# Editing a minibinder against a SnoaL-like protein

The binder covers a patch of the target where sheet strands, a helix and neighbouring loops meet. The target is a SnoaL-like domain-containing protein from Streptosporangiaceae, and the binder is an 87-residue helical miniprotein that faces it mainly with its third helix.

Target: MSDYWSIKRRLAEAINNHDLHRVLEAFSPDAVVVSPSGVAEGREQIAWLYEQTFKSFPDYHLTTWFEAVGCQAPMMVEWTATGTHLGPLLLPDGRELQATGRPITIRGTCASFVEDGRIKTHREYYDQLELYTQLGMCLTEAGRAAA

Starting binder: SLSAEELEEIIRELFKEAEELVEEARNTDDPDEREELLEELVRVMIRLDIVIAEFLIASGGDFEKYAELYDTLQKIRMKFYMLKSQQ

Backbone model:
């Protein structure tokens, strides 16, 4: 169990240093990352996911607020991510939102399952509306925006 | 209204269609054809979002199967993003 927190700490440090190599070292070769934007399978897709995040938000910074208690695995962590939208961001409908210069502060939770000293599954949950609203987008009814 | 079993069959057919579109888009050199394939893939993914939600209702809240189906859709979405970013 101390190994679990050591791995999570190293991952957070790697993310905050934007060190893709060290991010990937925290994951097993066949790891899966589940996020609201998609499910990345294996280190190639996981690398792409983090690389896109760093491109969109070159000052991306992750802060953990709370840690789960009483759970061996997976354990829940509450986090806040901050950044400035300074690079292109892919939207779920395939459009690319060009840099807006807007700051973001989004909140979420994650849970990780660790096996053999590496993360096997990482599940991340956050509110995409919170993110897109901060970037100047709004929710609209299906079909209205397409007209 | 369709049963959970009928909805699951539709979902699996849509997954097959989506994977075929992904593979075609990977193998197409013409940017206009690739964009048309990716636009169709978006339509299939939107259809999947709807039908998977209907499955949850029809199944009486089979959350484990719902999570499996939704995760499969989100694996397709990751492939879509990667293909879209290569343009």

All structures and binding changes here come from a computer model judging predicted interfaces, and none is measured. Edits always belong to the binder. Each variant is built on the running best and compared with it, beginning with the starting binder.

## K79D/Y81R/K84L

Binder Y81 nestles among target S37, W48, L90, L91 and P92. K79 grazes target Q45, and K84 rests against target G94. Does K79D/Y81R/K84L undermine what the running best does well?

Prediction: Yes, severely. The model finds no reliable placement for the variant. Arginine plausibly suits the largely nonpolar patch poorly, though the other edits may contribute.

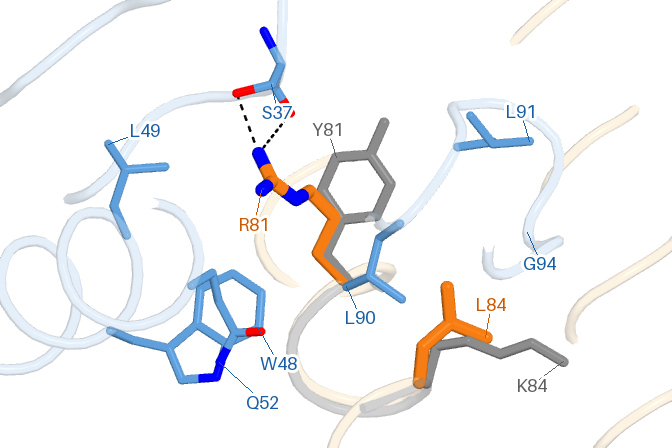
Y81R and K84L near target W48, L90, L91 and G94, with old side chains gray, new ones orange and target residues blue. Only one of the repeated predictions is pictured each time, with dashes for its possible hydrogen bonds; the description keeps to bonds found in a majority of the models.

## R34A/Q74M/Q86K

Binder Q74 lies against target G38 and V39 and hydrogen-bonds to the backbone of target P36. R34 and Q86 make no lasting contact. Does R34A/Q74M/Q86K help or harm binding?

Prediction: Neither, really, so the starting binder stays. M74 loses the P36 bond but keeps the packing and a backbone-to-backbone hydrogen bond with target V39. Binder K84 also leaves target G94. The glutamine's side-chain bond seems dispensable.

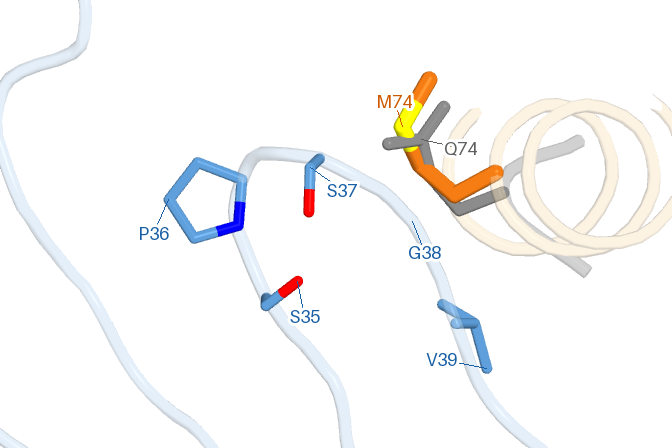
Q74M beside target P36, G38 and V39.

## D71N/F80Y/K84L

Binder D71 forms a salt bridge with target R123. F80 contacts target D93 and G94, and K84 also meets G94. Is D71N/F80Y/K84L a better, worse or equivalent binder?

Prediction: A worse binder. Uncharged N71 loses the salt bridge and only brushes target V34 and V39. Y80 loses target D93, although it and L84 still reach G94. Either loss could explain the decline.

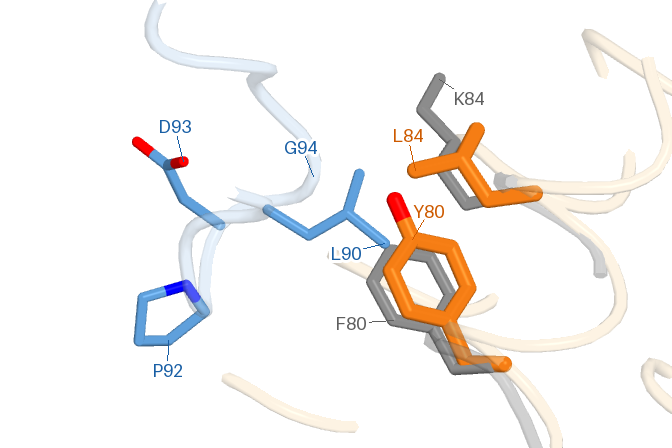
F80Y and K84L beside target L90, P92, D93 and G94.

## R77M/M82Q/S85E

Binder M82 lies against target Q45 and W48, S85 touches and hydrogen-bonds to that tryptophan, and R77 skims target S37 and P92. Would R77M/M82Q/S85E be a step backward?

Prediction: Yes, a large one, with no dependable binding arrangement. A more polar residue at 82 and a longer, charged one at 85 may both disturb the fit around target W48.

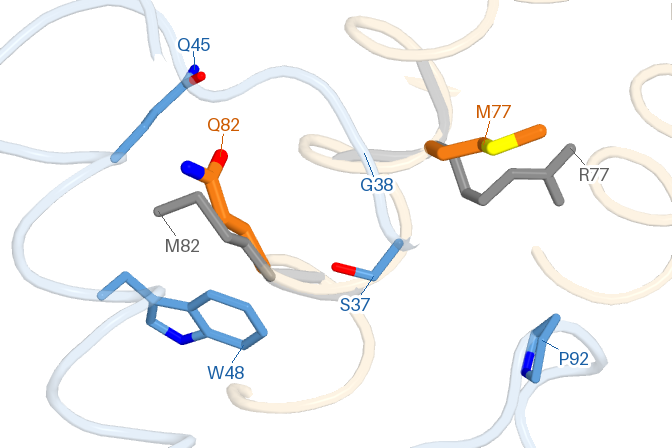
R77M and M82Q, overlaid on the earlier design's pose, near target S37, Q45, W48 and P92.

## Q74M/K75E/M78K

Binder Q74 contacts target P36, G38 and V39. K75 lies across target V39 and forms a salt bridge with target E41, while M78 touches target G38, V39, A40, Q45 and W48. Would Q74M/K75E/M78K make the binder better?

Prediction: Probably not; it looks far worse, and its placement is uncertain. Since Q74M is tolerated earlier, suspicion falls on the acid that would face target E41 and the charge introduced at the enclosed position 78.

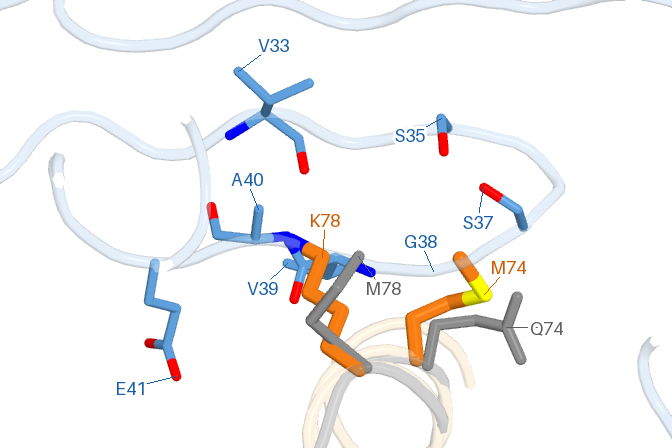
Q74M and M78K, overlaid on the earlier design's pose, along target G38, V39, A40 and E41.

## V42L/R47N/M78I

Binder V42, on the second helix, touches target D93, while R47 has no regular partner. M78 sits between target strand residues G38 to A40 and helix residues Q45 and W48. Does V42L/R47N/M78I undermine the running best?

Prediction: No, it builds on it and becomes the running best. L42 keeps target D93, and I78 keeps only target G38, V39 and Q45. The less flexible isoleucine may fit more snugly, but the contacts neither explain the gain nor single out an edit.

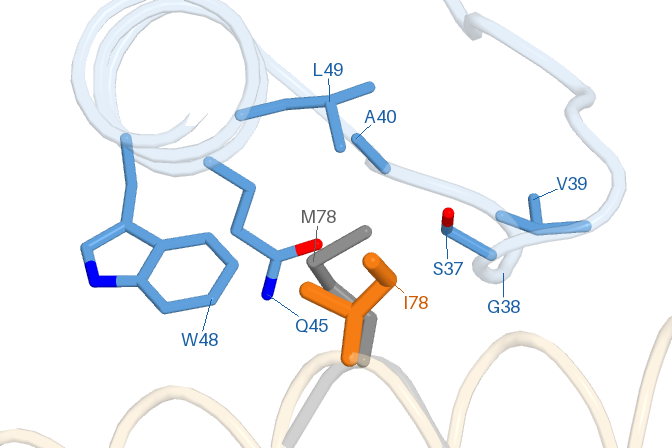
M78I among target G38, V39, A40, Q45 and W48.

## D71A/K79E/S85D

Binder D71 pairs with target R123, K79 just reaches target Q45, and S85 hydrogen-bonds to target W48. Does D71A/K79E/S85D help or harm binding?

Prediction: It harms, despite new contacts. E79 hydrogen-bonds to target Q45. D85 keeps target W48 and adds contact with L90, a hydrogen bond to Q52 and a salt bridge with K55. However, it also nears the like-charged target E96, and A71 loses the R123 bridge. These costs may outweigh the additions.

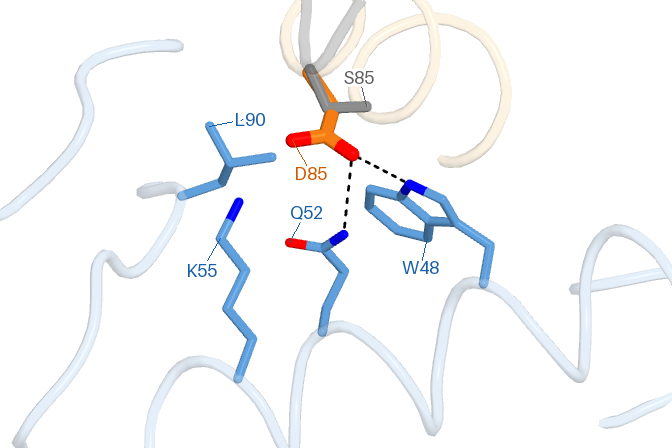
S85D among target W48, Q52, K55 and L90.

## L42E/E54G/K75L

Binder L42 touches target D93, K75 meets target V39 and E41, and E54 has no consistent contact. Is L42E/E54G/K75L better, worse or equivalent?

Prediction: A far worse binder, which the model cannot place with confidence. Leucine cannot form the bridge to target E41, E42 would put an acid beside target D93, and glycine may loosen the binder's second helix.

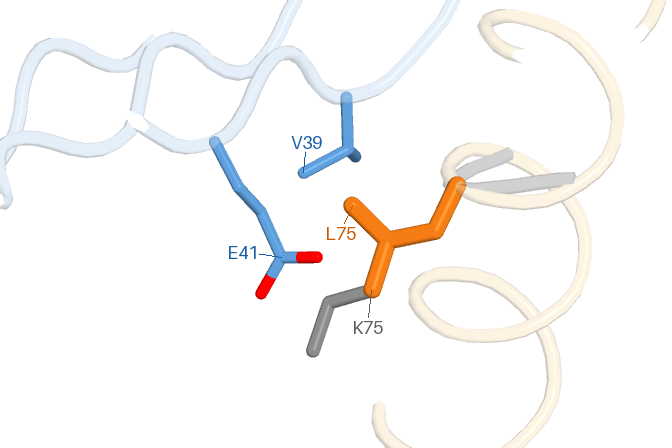
K75L, overlaid on the earlier design's pose, beside target V39 and E41.

## L42F/E54K/R77L

Binder L42 rests on target D93, R77 lightly touches target S37 and P92, and E54 lacks a steady partner. Would L42F/E54K/R77L be a step backward?

Prediction: Yes, binding worsens sharply and no clear arrangement emerges. Phenylalanine may crowd the target's loop. R77 may also matter more than its slight contacts suggest, since both variants replacing it fare badly.

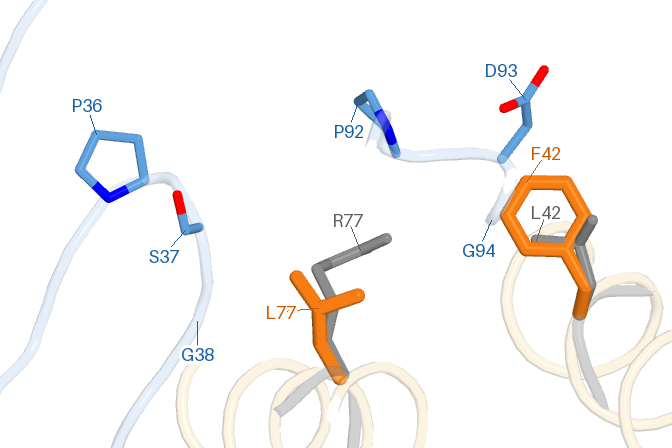
L42F and R77L, overlaid on the earlier design's pose, near target S37, P92 and D93.

## K75R/I78N/Y81I

Binder K75 bridges to target E41, I78 contacts target G38, V39 and Q45, and Y81 sits by target W48 and the L90 to P92 stretch. Would K75R/I78N/Y81I make the binder better?

Prediction: Probably not; it looks far worse, with no trustworthy placement. Arginine preserves the charge, so a stronger suspect is polar asparagine at the enclosed position 78. Isoleucine, which branches close to the backbone, may also fit poorly at 81.

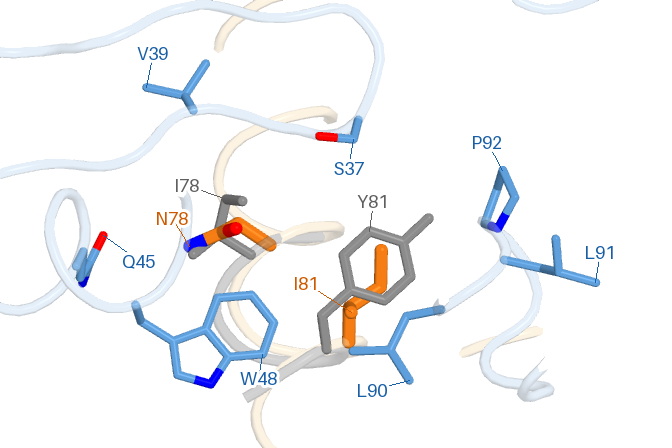
Y81I and I78N near target V39, Q45, W48 and L90.

## R26K/I46A/Q74M

Binder R26 and I46 have no sustained target contact, while Q74 touches target P36, G38 and V39. Does R26K/I46A/Q74M undermine the running best?

Prediction: No, it keeps pace, and the running best is unchanged. M74 again gives up the bond to target P36 while keeping G38 and V39, supporting the idea that this bond is optional.

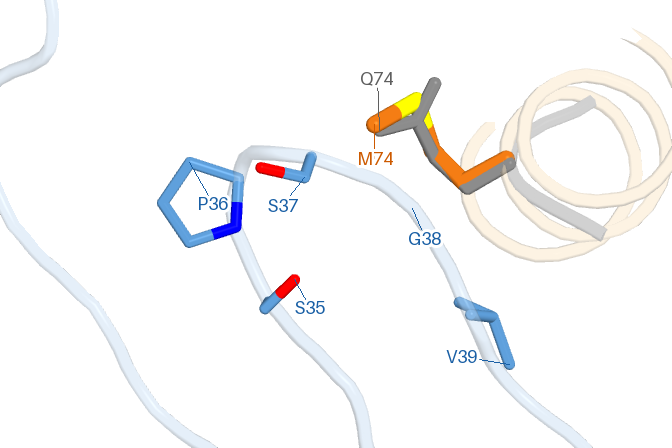
Q74M next to target P36, G38 and V39.

## Q74T/K84H/S85R

Binder Q74 lies along target G38 and V39, K84 touches target G94, and S85 bonds to target W48. Does Q74T/K84H/S85R help or harm binding?

Prediction: It harms greatly, leaving the complex ill defined. Threonine is shorter than glutamine or methionine and less suited to a helix, while arginine may be too bulky beside target W48. No edit can be blamed alone.

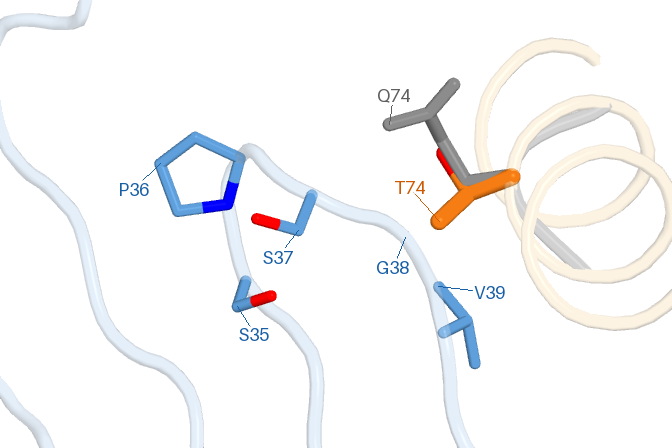
Q74T, overlaid on the earlier design's pose, beside target P36, G38 and V39.

## D71E/K75F/K84E

Binder D71 and K75 pair with target R123 and E41, respectively, and K84 contacts target G94. Is D71E/K75F/K84E better, worse or equivalent?

Prediction: A much worse binder, without a credible docking position. E71 keeps its charge, but F75 cannot pair with target E41, and E84 brings an acid toward the loop carrying target D93. Both changes plausibly hurt.

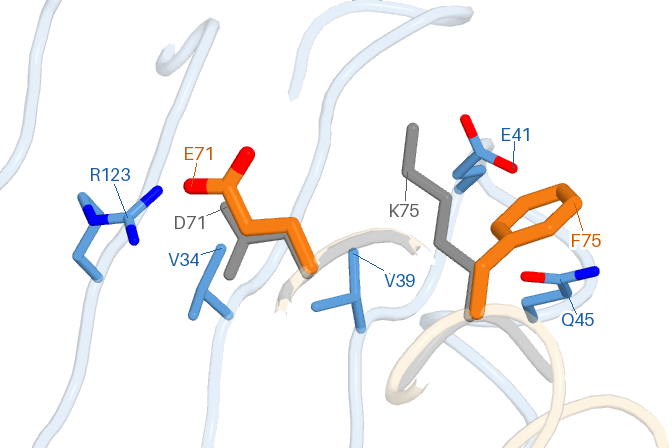
K75F and D71E, overlaid on the earlier design's pose, near target V39, E41 and R123.

## I50F/Q74M/Y81L

Binder I50 has no regular target partner, Q74 meets target P36, G38 and V39, and Y81 touches target S37, W48 and L90 to P92. Would I50F/Q74M/Y81L be a step backward?

Prediction: No, a step forward, giving a new running best. L81 contacts just target W48 and L90, M74 keeps target G38 and V39, and F50 makes no steady contact. Because Q74M appears neutral elsewhere, the gain probably comes from leucine suiting this nonpolar patch, from F50 supporting the binder's fold, or both.

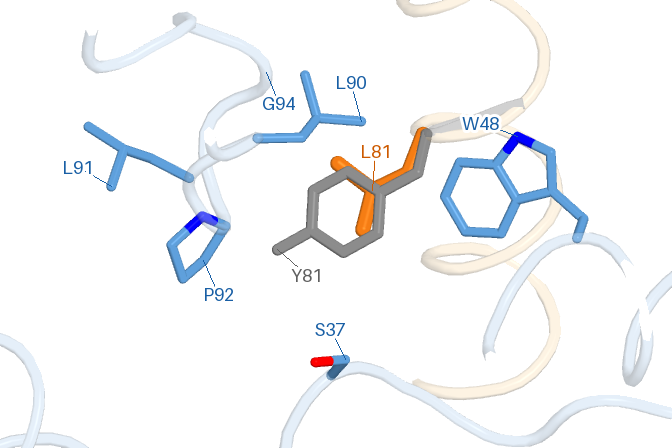
Y81L among target S37, W48, L90, L91 and P92.

## D71K/K75N/M82N

In the running best, binder D71 only grazes target V39 and R123. K75 still bridges to target E41, and M82 lies against target Q45 and W48. Would D71K/K75N/M82N make the binder better?

Prediction: Probably not; it looks far worse and has no settled position. K71 could repel target R123, N75 cannot make the salt bridge, and N82 offers target W48 little nonpolar surface.

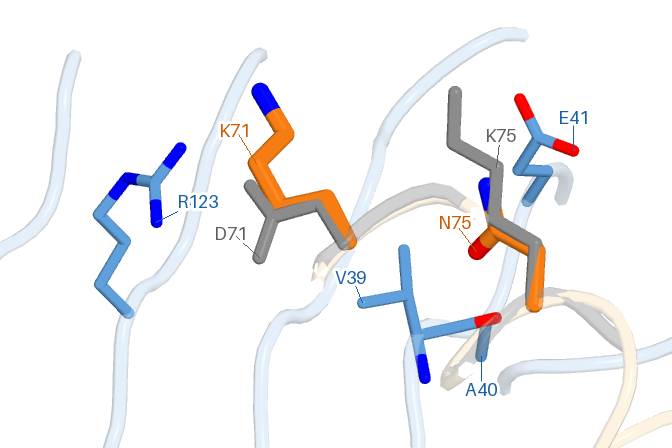
D71K and K75N, overlaid on the earlier design's pose, near target V39, E41 and R123.

## D71N/I78T/S85T

Binder D71 brushes target V39 and R123, I78 contacts target G38, V39 and Q45, and S85 touches and bonds to target W48. Does D71N/I78T/S85T undermine the running best?

Prediction: Yes, it undermines it. T78 gains a hydrogen bond to the backbone of target V39 but loses G38. T85 keeps the bond to target W48 but now leans on L90, and N71 skims target V34 and V39. Binder F50 and M74 newly reach target A142 and S37, respectively. These additions may not repay the loss of nonpolar bulk at 78.

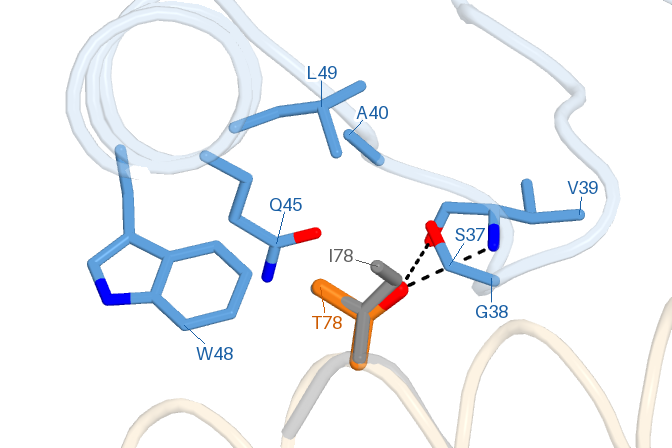
I78T among target G38, V39, Q45 and W48.

## The overall best

The best design carries V42L/R47N/M78I and I50F/Q74M/Y81L. It is predicted to bind far better than the starting binder, and its interface is modelled with confidence.

Final binder: SLSAEELEEIIRELFKEAEELVEEARNTDDPDEREELLEELLRVMINLDFVIAEFLIASGGDFEKYAELYDTLMKIRIKFLMLKSQQ

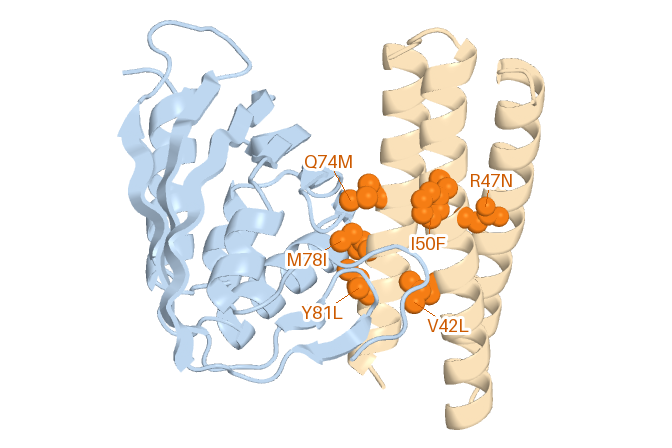
The final complex, with the target pale blue, the binder pale orange and side chains that differ from the start shown as orange spheres.

## What this target wants

Because the edits come in groups, the preferences at single positions are inferences.

The predictions favor a nonpolar ridge on the binder's third helix: I78 against target G38, V39 and Q45, L81 against target W48 and L90, and M82 against target Q45 and W48. Position 74 accepts glutamine or methionine along the target's strand. Binder L42, F80 and K84 cover the target loop at D93 and G94.

Around this ridge, the predictions favor lysine at 75 to pair with target E41 and a small serine at 85 to hydrogen-bond with target W48. D71 and R77 are also worth keeping despite their light contacts. Every variant replacing any of these residues fares worse.

The predictions argue against polar or charged side chains at 78 and 82, arginine or isoleucine at 81, and glutamate or phenylalanine at 42. They also warn against chasing extra contacts: here, variants that add hydrogen bonds can lose ground, while those that advance touch less of the target with better-suited side chains, as far as the model suggests.